The nanobody in this tutorial covers a surface made mostly of loops, where aromatic side chains lie among acidic and polar ones. That surface belongs to an EfeO-type cupredoxin-like domain-containing protein from Geodermatophilaceae. Binding has not been measured: every structure and outcome here is computed.

Target sequence: MLVGCGGNGNGGGNGGDAAPVPEGIGEVTVAADGVQEVTVQTQDDYEFTPDRFTVAPGTVRLTVRNVATHMTHNLEFDEGEGPEAIDAGVDFLGPGQEKTIEFEVSVPGEHPFTCTFHTAQGQFGTMIVRQDG

Starting nanobody: DVQLVESGGGLVQPGGSLRLSCAASGRTSSISYLGWFRQAPGKEREFIGAIEWSGGTKYYALSEKGRFTISRDNSKNTLYLQMNSLRPEDTAVYYCAALVRSGDTKVPFVYWGQGTLVTVSS

Predicted starting complex, target first:
Amino acid sequence: MLVGCGGNGNGGGNGGDAAPVPEGIGEVTVAADGVQEVTVQTQDDYEFTPDRFTVAPGTVRLTVRNVATHMTHNLEFDEGEGPEAIDAGVDFLGPGQEKTIEFEVSVPGEHPFTCTFHTAQGQFGTMIVRQDG
Amino acid sequence: DVQLVESGGGLVQPGGSLRLSCAASGRTSSISYLGWFRQAPGKEREFIGAIEWSGGTKYYALSEKGRFTISRDNSKNTLYLQMNSLRPEDTAVYYCAALVRSGDTKVPFVYWGQGTLVTVSS
Repeated sequence: MLVGCGGNGNGGGNGGDAAPVPEGIGEVTVAADGVQEVTVQTQDDYEFTPDRFTVAPGTVRLTVRNVATHMTHNLEFDEGEGPEAIDAGVDFLGPGQEKTIEFEVSVPGEHPFTCTFHTAQGQFGTMIVRQDG
Repeated sequence: DVQLVESGGGLVQPGGSLRLSCAASGRTSSISYLGWFRQAPGKEREFIGAIEWSGGTKYYALSEKGRFTISRDNSKNTLYLQMNSLRPEDTAVYYCAALVRSGDTKVPFVYWGQGTLVTVSS
């Protein structure tokens, strides 16, 4: 199993410190073009912030923002684990990098996602596609 | 289908320098990023830095900035890690990693080398 980053191995004090979460992180909003926009943050720990968010069926514009100073992260939807395939992902985010992907969802259900650098540390999340209405 | 071979590790005194090499072979045209990680005994593997292979943009963990530099050989699929001002806490196995995105798969693979040991000790 691949382990990409250490968060706690060598610091002073206990554990890693999470960066502050800017207002609006994890909030799903509808842009002027009708697309659902959401930002998920990663930082110098093994968590997605938020680790769950809900969208309606339709187009999703997902930004993953890595505010870590030391760690690399990604966000990949777990293959075969949702009600339909999502043909998009964020493969690599260096410290301070962000990337935006756009994809369609049409079937209600849950889509788990993972940072594949930190699977052993439990860096997982879930996008929920709600029933219409 | 990508192989990575690290070399250049060894014993070095504190304050010394060492240059590690990572030779990539196989389906190297599919590499999107090539980078360096290390793992000290009893610790989790930590990110050092990476280069975006086609564009050359470099990313470093902030704690390693100024002492460690990554570079590449223009004529070969080789990534280097220059380490200066080495300290005993830099003792670790140093790994090269390649992020590969195939046209046939959605999820990229991470390939790891076998690692090369660096020991910093007087």

Residues are numbered sequentially along each chain, without an antibody scheme. Each step makes one substitution in the incumbent, the best design so far, and is compared with it.

Step 1. The binder's Leu99, in CDR3, rests against the target's Asp91 and Phe92. Does Leu99Phe raise, lower or preserve predicted binding?

Result: Lowers it sharply, so leucine stays. The variant has no reliably modelled pose. A rigid aromatic ring may be too bulky for this space.

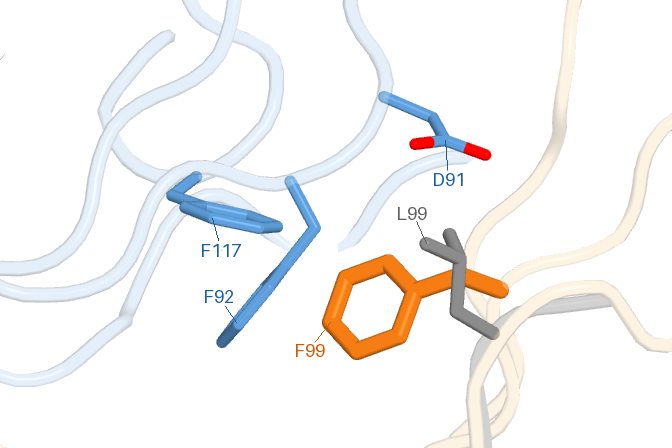
Leu99Phe beside target Asp91, Phe92 and Phe117, with the old side chain gray, the new one orange and target residues blue. Only one of the repeated predictions is pictured each time, with dashes for its possible hydrogen bonds; only those that persist from model to model count as bonds in the text.

Step 2. Leu99Arg puts a positive charge in place of the same leucine, next to target Asp91 and Phe92. Which direction does predicted binding move?

Result: Far downward, and the incumbent stands. No convincing complex emerges. Arginine could in principle pair with aspartate, but its long, charged side chain probably fits poorly where leucine packs.

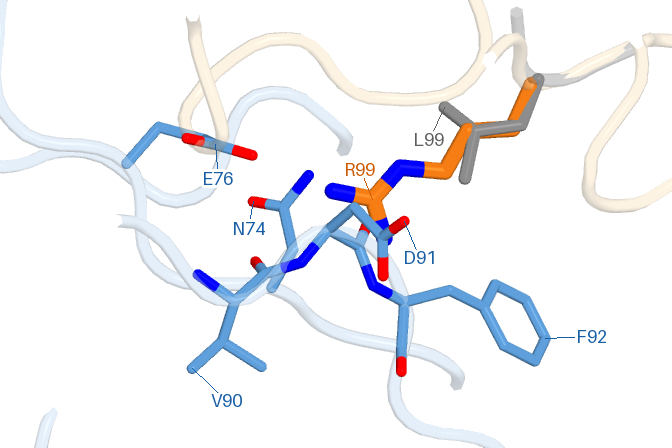
Leu99Arg overlaid on the incumbent's pose, near target Glu76, Asp91 and Phe92.

Step 3. Leu99Ile changes the branching of the side chain that meets target Asp91 and Phe92. Which direction does the computed affinity move?

Result: Upward, making this the incumbent. Ile99 keeps both contacts and also reaches target Phe117. Elsewhere, binder Ser32 gains a hydrogen bond to target Asp91, and binder Glu44 gains one to target Gln121. With size and hydrophobicity nearly unchanged, shape is the likely explanation.

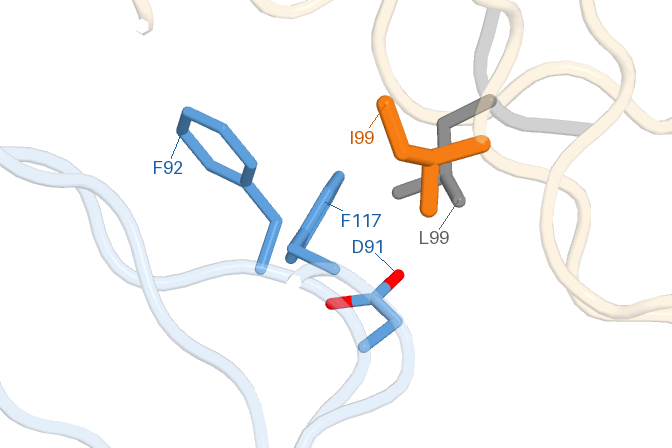
Leu99Ile with target Asp91, Phe92 and Phe117.

Step 4. The binder's Tyr59, in CDR2, lies against target Phe92, Gly94 and Gln97, and hydrogen-bonds to that glutamine. Does Tyr59His hurt or help modelled binding?

Result: Hurts badly, so tyrosine stays. The binder's placement becomes uncertain. Histidine's smaller, more polar ring probably cannot supply the same packing and reach.

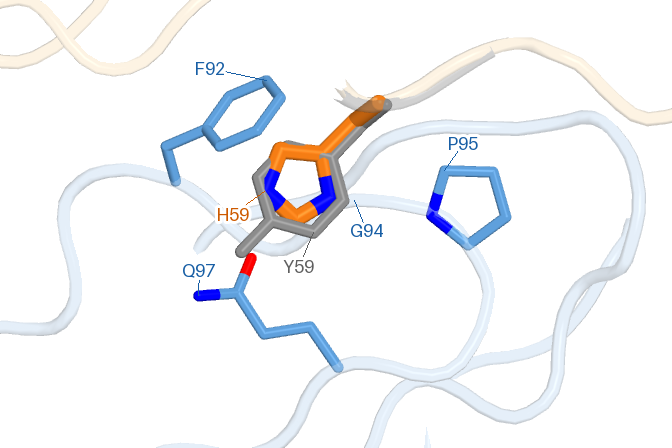
Tyr59His overlaid on the incumbent's pose, near target Phe92, Gly94 and Gln97.

Step 5. The binder's Ile99 touches target Asp91, Phe92 and Phe117. Is Ile99Thr predicted to be favourable or unfavourable for binding?

Result: Strongly unfavourable, and isoleucine is kept. The variant yields no dependable pose. Threonine branches like isoleucine but is shorter and polar, suggesting that the position needs hydrophobic bulk as well as shape.

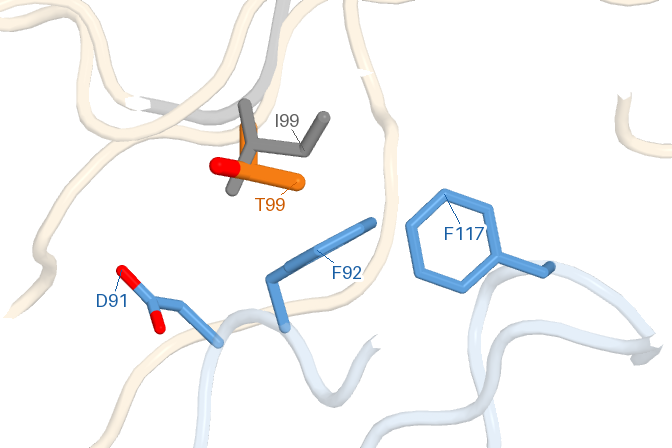
Ile99Thr overlaid on the incumbent's pose, with target Asp91, Phe92 and Phe117.

Step 6. Arg101, in the binder's CDR3, leans on target Asp91. Does Arg101Tyr raise, lower or preserve expected binding?

Result: Lowers it greatly, so arginine remains. The complex is no longer modelled with confidence. Losing a positive charge beside an acidic patch is a plausible cause.

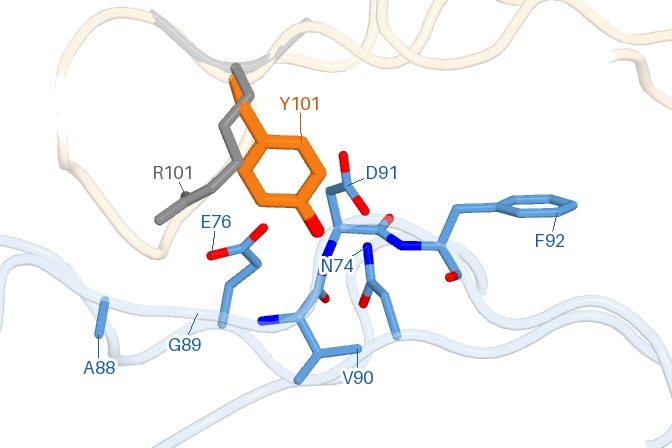
Arg101Tyr overlaid on the incumbent's pose, near target Glu76, Gly89 and Asp91.

Step 7. The binder's Tyr33, in CDR1, contacts target Asp91 and Phe92 and hydrogen-bonds to target Lys99. Which direction does predicted binding move with Tyr33Trp?

Result: Steeply downward, leaving the incumbent unchanged. No trustworthy pose is found. Tryptophan lacks tyrosine's hydroxyl, and its larger ring may crowd the site.

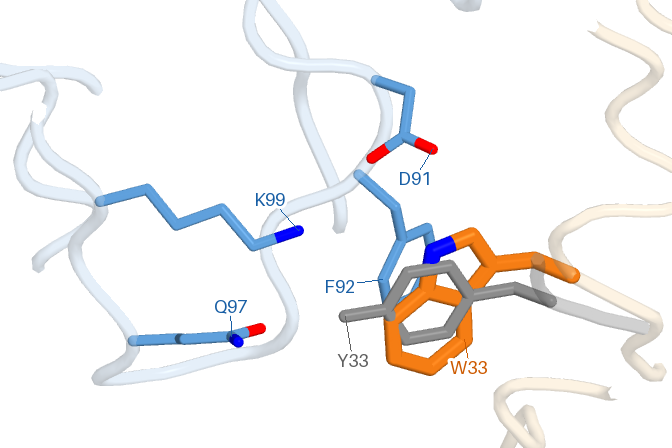
Tyr33Trp with target Asp91, Phe92, Gln97 and Lys99.

Step 8. Tyr59Arg replaces the binder ring that covers target Phe92, Gly94 and Gln97. Which direction does the computed affinity move?

Result: Far downward, and tyrosine stays. The binding geometry is left in doubt. Arginine has length and can donate hydrogen bonds, but its flexible chain is probably a poor substitute for the ring.

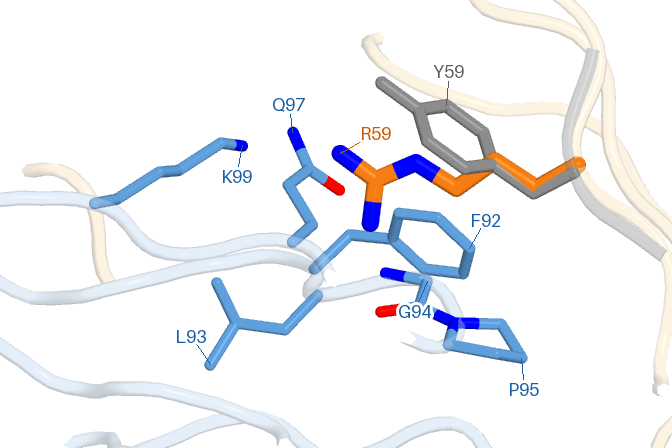
Tyr59Arg overlaid on the incumbent's pose, near target Phe92, Gln97 and Lys99.

Step 9. Tyr59Asn places a small amide where the binder's tyrosine meets target Phe92, Gly94 and Gln97. Does it hurt or help predicted binding?

Result: Hurts severely, so it is set aside. Again there is no reliable pose. Together, histidine, arginine and asparagine suggest that hydrogen bonding ability is insufficient here without tyrosine's broad aromatic face.

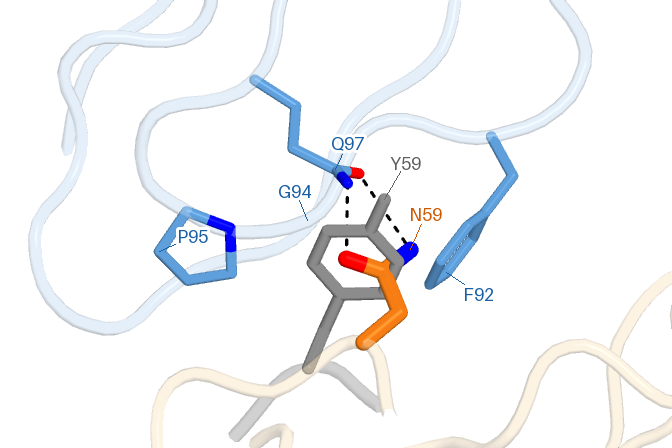
Tyr59Asn with target Phe92, Gly94, Pro95 and Gln97.

Step 10. Arg101Gly removes a binder side chain that touches target Asp91. Is that expected to be favourable or unfavourable for binding?

Result: Very unfavourable, and arginine is retained. The variant cannot be placed with confidence. Like tyrosine, glycine gives up the charge, and it may also loosen CDR3.

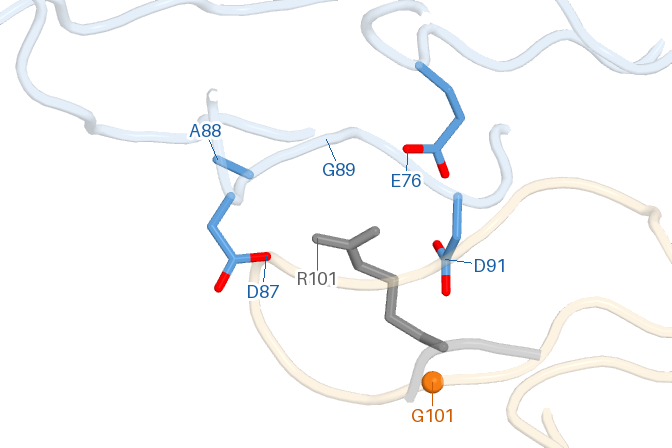
Arg101Gly overlaid on the incumbent's pose, near target Glu76, Asp87 and Asp91.

Step 11. The binder's Phe109, in CDR3, sits against target Glu76. Does Phe109Trp raise, lower or preserve modelled binding?

Result: Lowers it by a wide margin, so the incumbent holds. No credible pose results, perhaps because there is too little room for the larger ring.

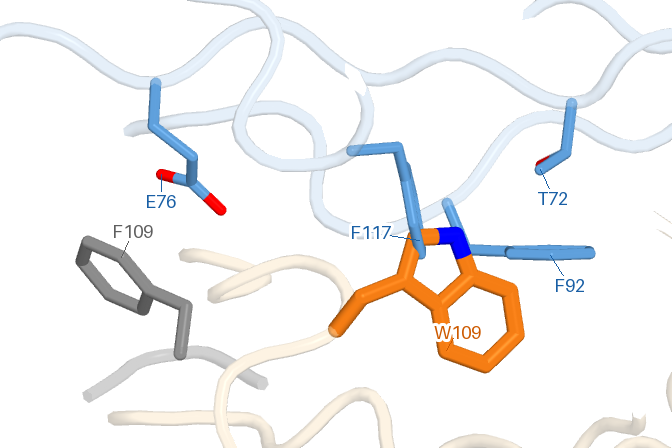
Phe109Trp overlaid on the incumbent's pose, near target Thr72, Glu76 and Phe117.

Step 12. Leu34, in the binder's CDR1, makes no consistent contact with the target. Which direction does predicted binding move with Leu34Met?

Result: Upward, and Met34 joins Ile99 in the incumbent. Methionine has no lasting target contact either, but binder Ser102 gains a hydrogen bond to target Glu76 and packing against target Gly89. Direct contacts at position 34 do not explain the gain; internal repacking may adjust CDR3.

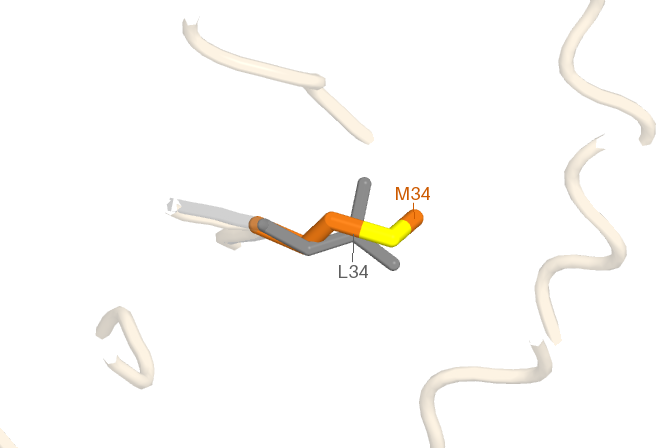
Leu34Met, with no target residue near enough to draw.

Step 13. In this incumbent, binder Phe109 touches target Glu76 and Thr116. Which direction does the computed affinity move with Phe109Ser?

Result: Upward, and Ser109 is carried forward. Serine stays against Thr116 and adds a hydrogen bond to it, while giving up the Glu76 contact. Binder Glu44 also loses its packing against target Tyr46. Taken with the tryptophan result, this suggests that a small polar group suits these surroundings better than a large ring.

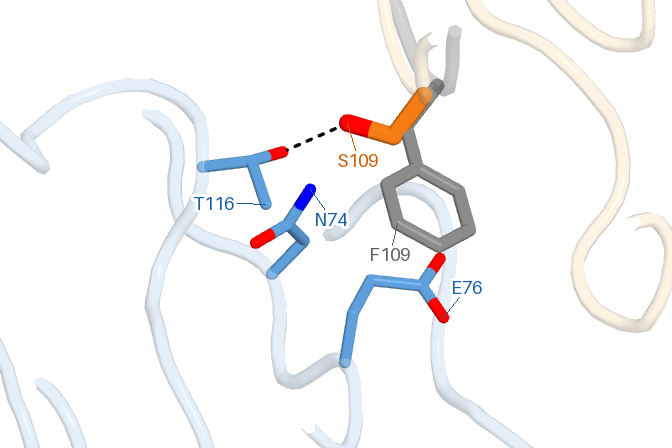
Phe109Ser with target Asn74, Glu76 and Thr116.

Step 14. The binder's Gly103, in CDR3, only grazes target Asp87. Does Gly103Lys hurt or help predicted binding?

Result: Hurts greatly, so glycine stays. Lysine finds no stable partner on the target, and the pose shifts. Binder Ser102 loses its hydrogen bonds to target Glu76 and the Asp91 backbone, along with its packing against Gly89. Glycine may permit a loop shape that holds Ser102 in place.

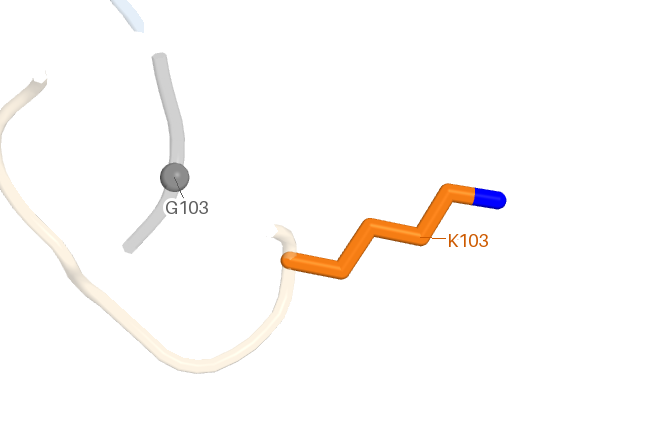
Gly103Lys with the incumbent overlaid on the variant's pose and no target residue near enough to draw.

Step 15. The binder's Arg101 now makes only glancing contact with target Asp91. In this setting, is Arg101Tyr predicted to be favourable or unfavourable for binding?

Result: Strongly unfavourable again, with no dependable pose, and arginine stays. So faint a contact does not explain the loss. Arginine may act through longer-range attraction to the acidic surface, or by supporting the loop.

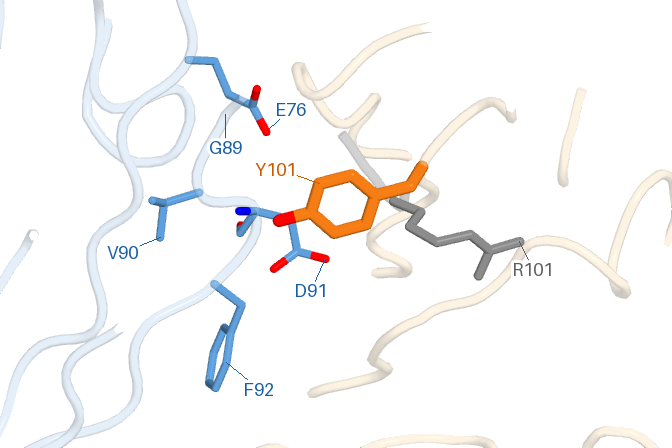
Arg101Tyr overlaid on the incumbent's pose, near target Glu76, Asp91 and Phe92.

The best design overall is Leu34Met+Leu99Ile+Phe109Ser. It is predicted to be far better than the start, and its interface is modelled with confidence.

Final nanobody: DVQLVESGGGLVQPGGSLRLSCAASGRTSSISYMGWFRQAPGKEREFIGAIEWSGGTKYYALSEKGRFTISRDNSKNTLYLQMNSLRPEDTAVYYCAAIVRSGDTKVPSVYWGQGTLVTVSS

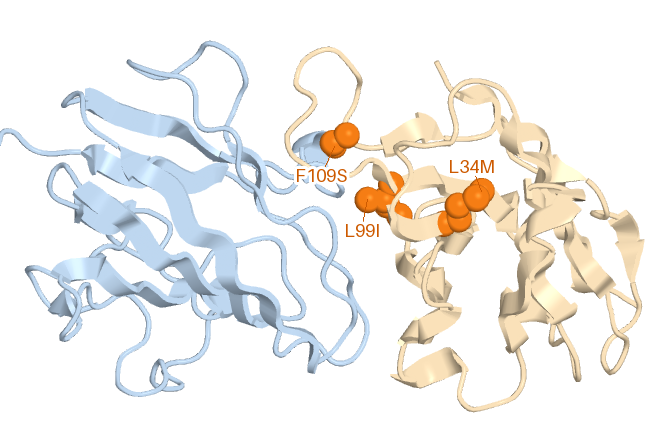
The whole final complex, with the target pale blue, the binder pale orange and the side chains of Leu34Met+Leu99Ile+Phe109Ser as orange spheres.

The predictions favour a binder that covers the target's Phe92 and Phe117 with aromatic and aliphatic side chains. Binder Tyr33, Phe47, Ala50 and Tyr59 meet Phe92, binder Phe37, Val110 and Trp112 meet Phe117, and Ile99 touches both. Hydrogen bonds surround this core, including those from binder Ser32 to target Asp91, Ser102 to target Glu76 and Ser109 to target Thr116, and a backbone link from binder Leu62 to target Thr69.

Among the binder residues tried, the predictions prefer isoleucine at 99, tyrosine at 33 and 59, positively charged arginine at 101 and small, polar serine at 109. Methionine at 34 and glycine at 103 probably contribute indirectly. The changes to avoid are aromatic, charged or polar side chains at 99, replacement of either tyrosine, loss of the charge at 101, lysine at 103 and a larger ring at 109.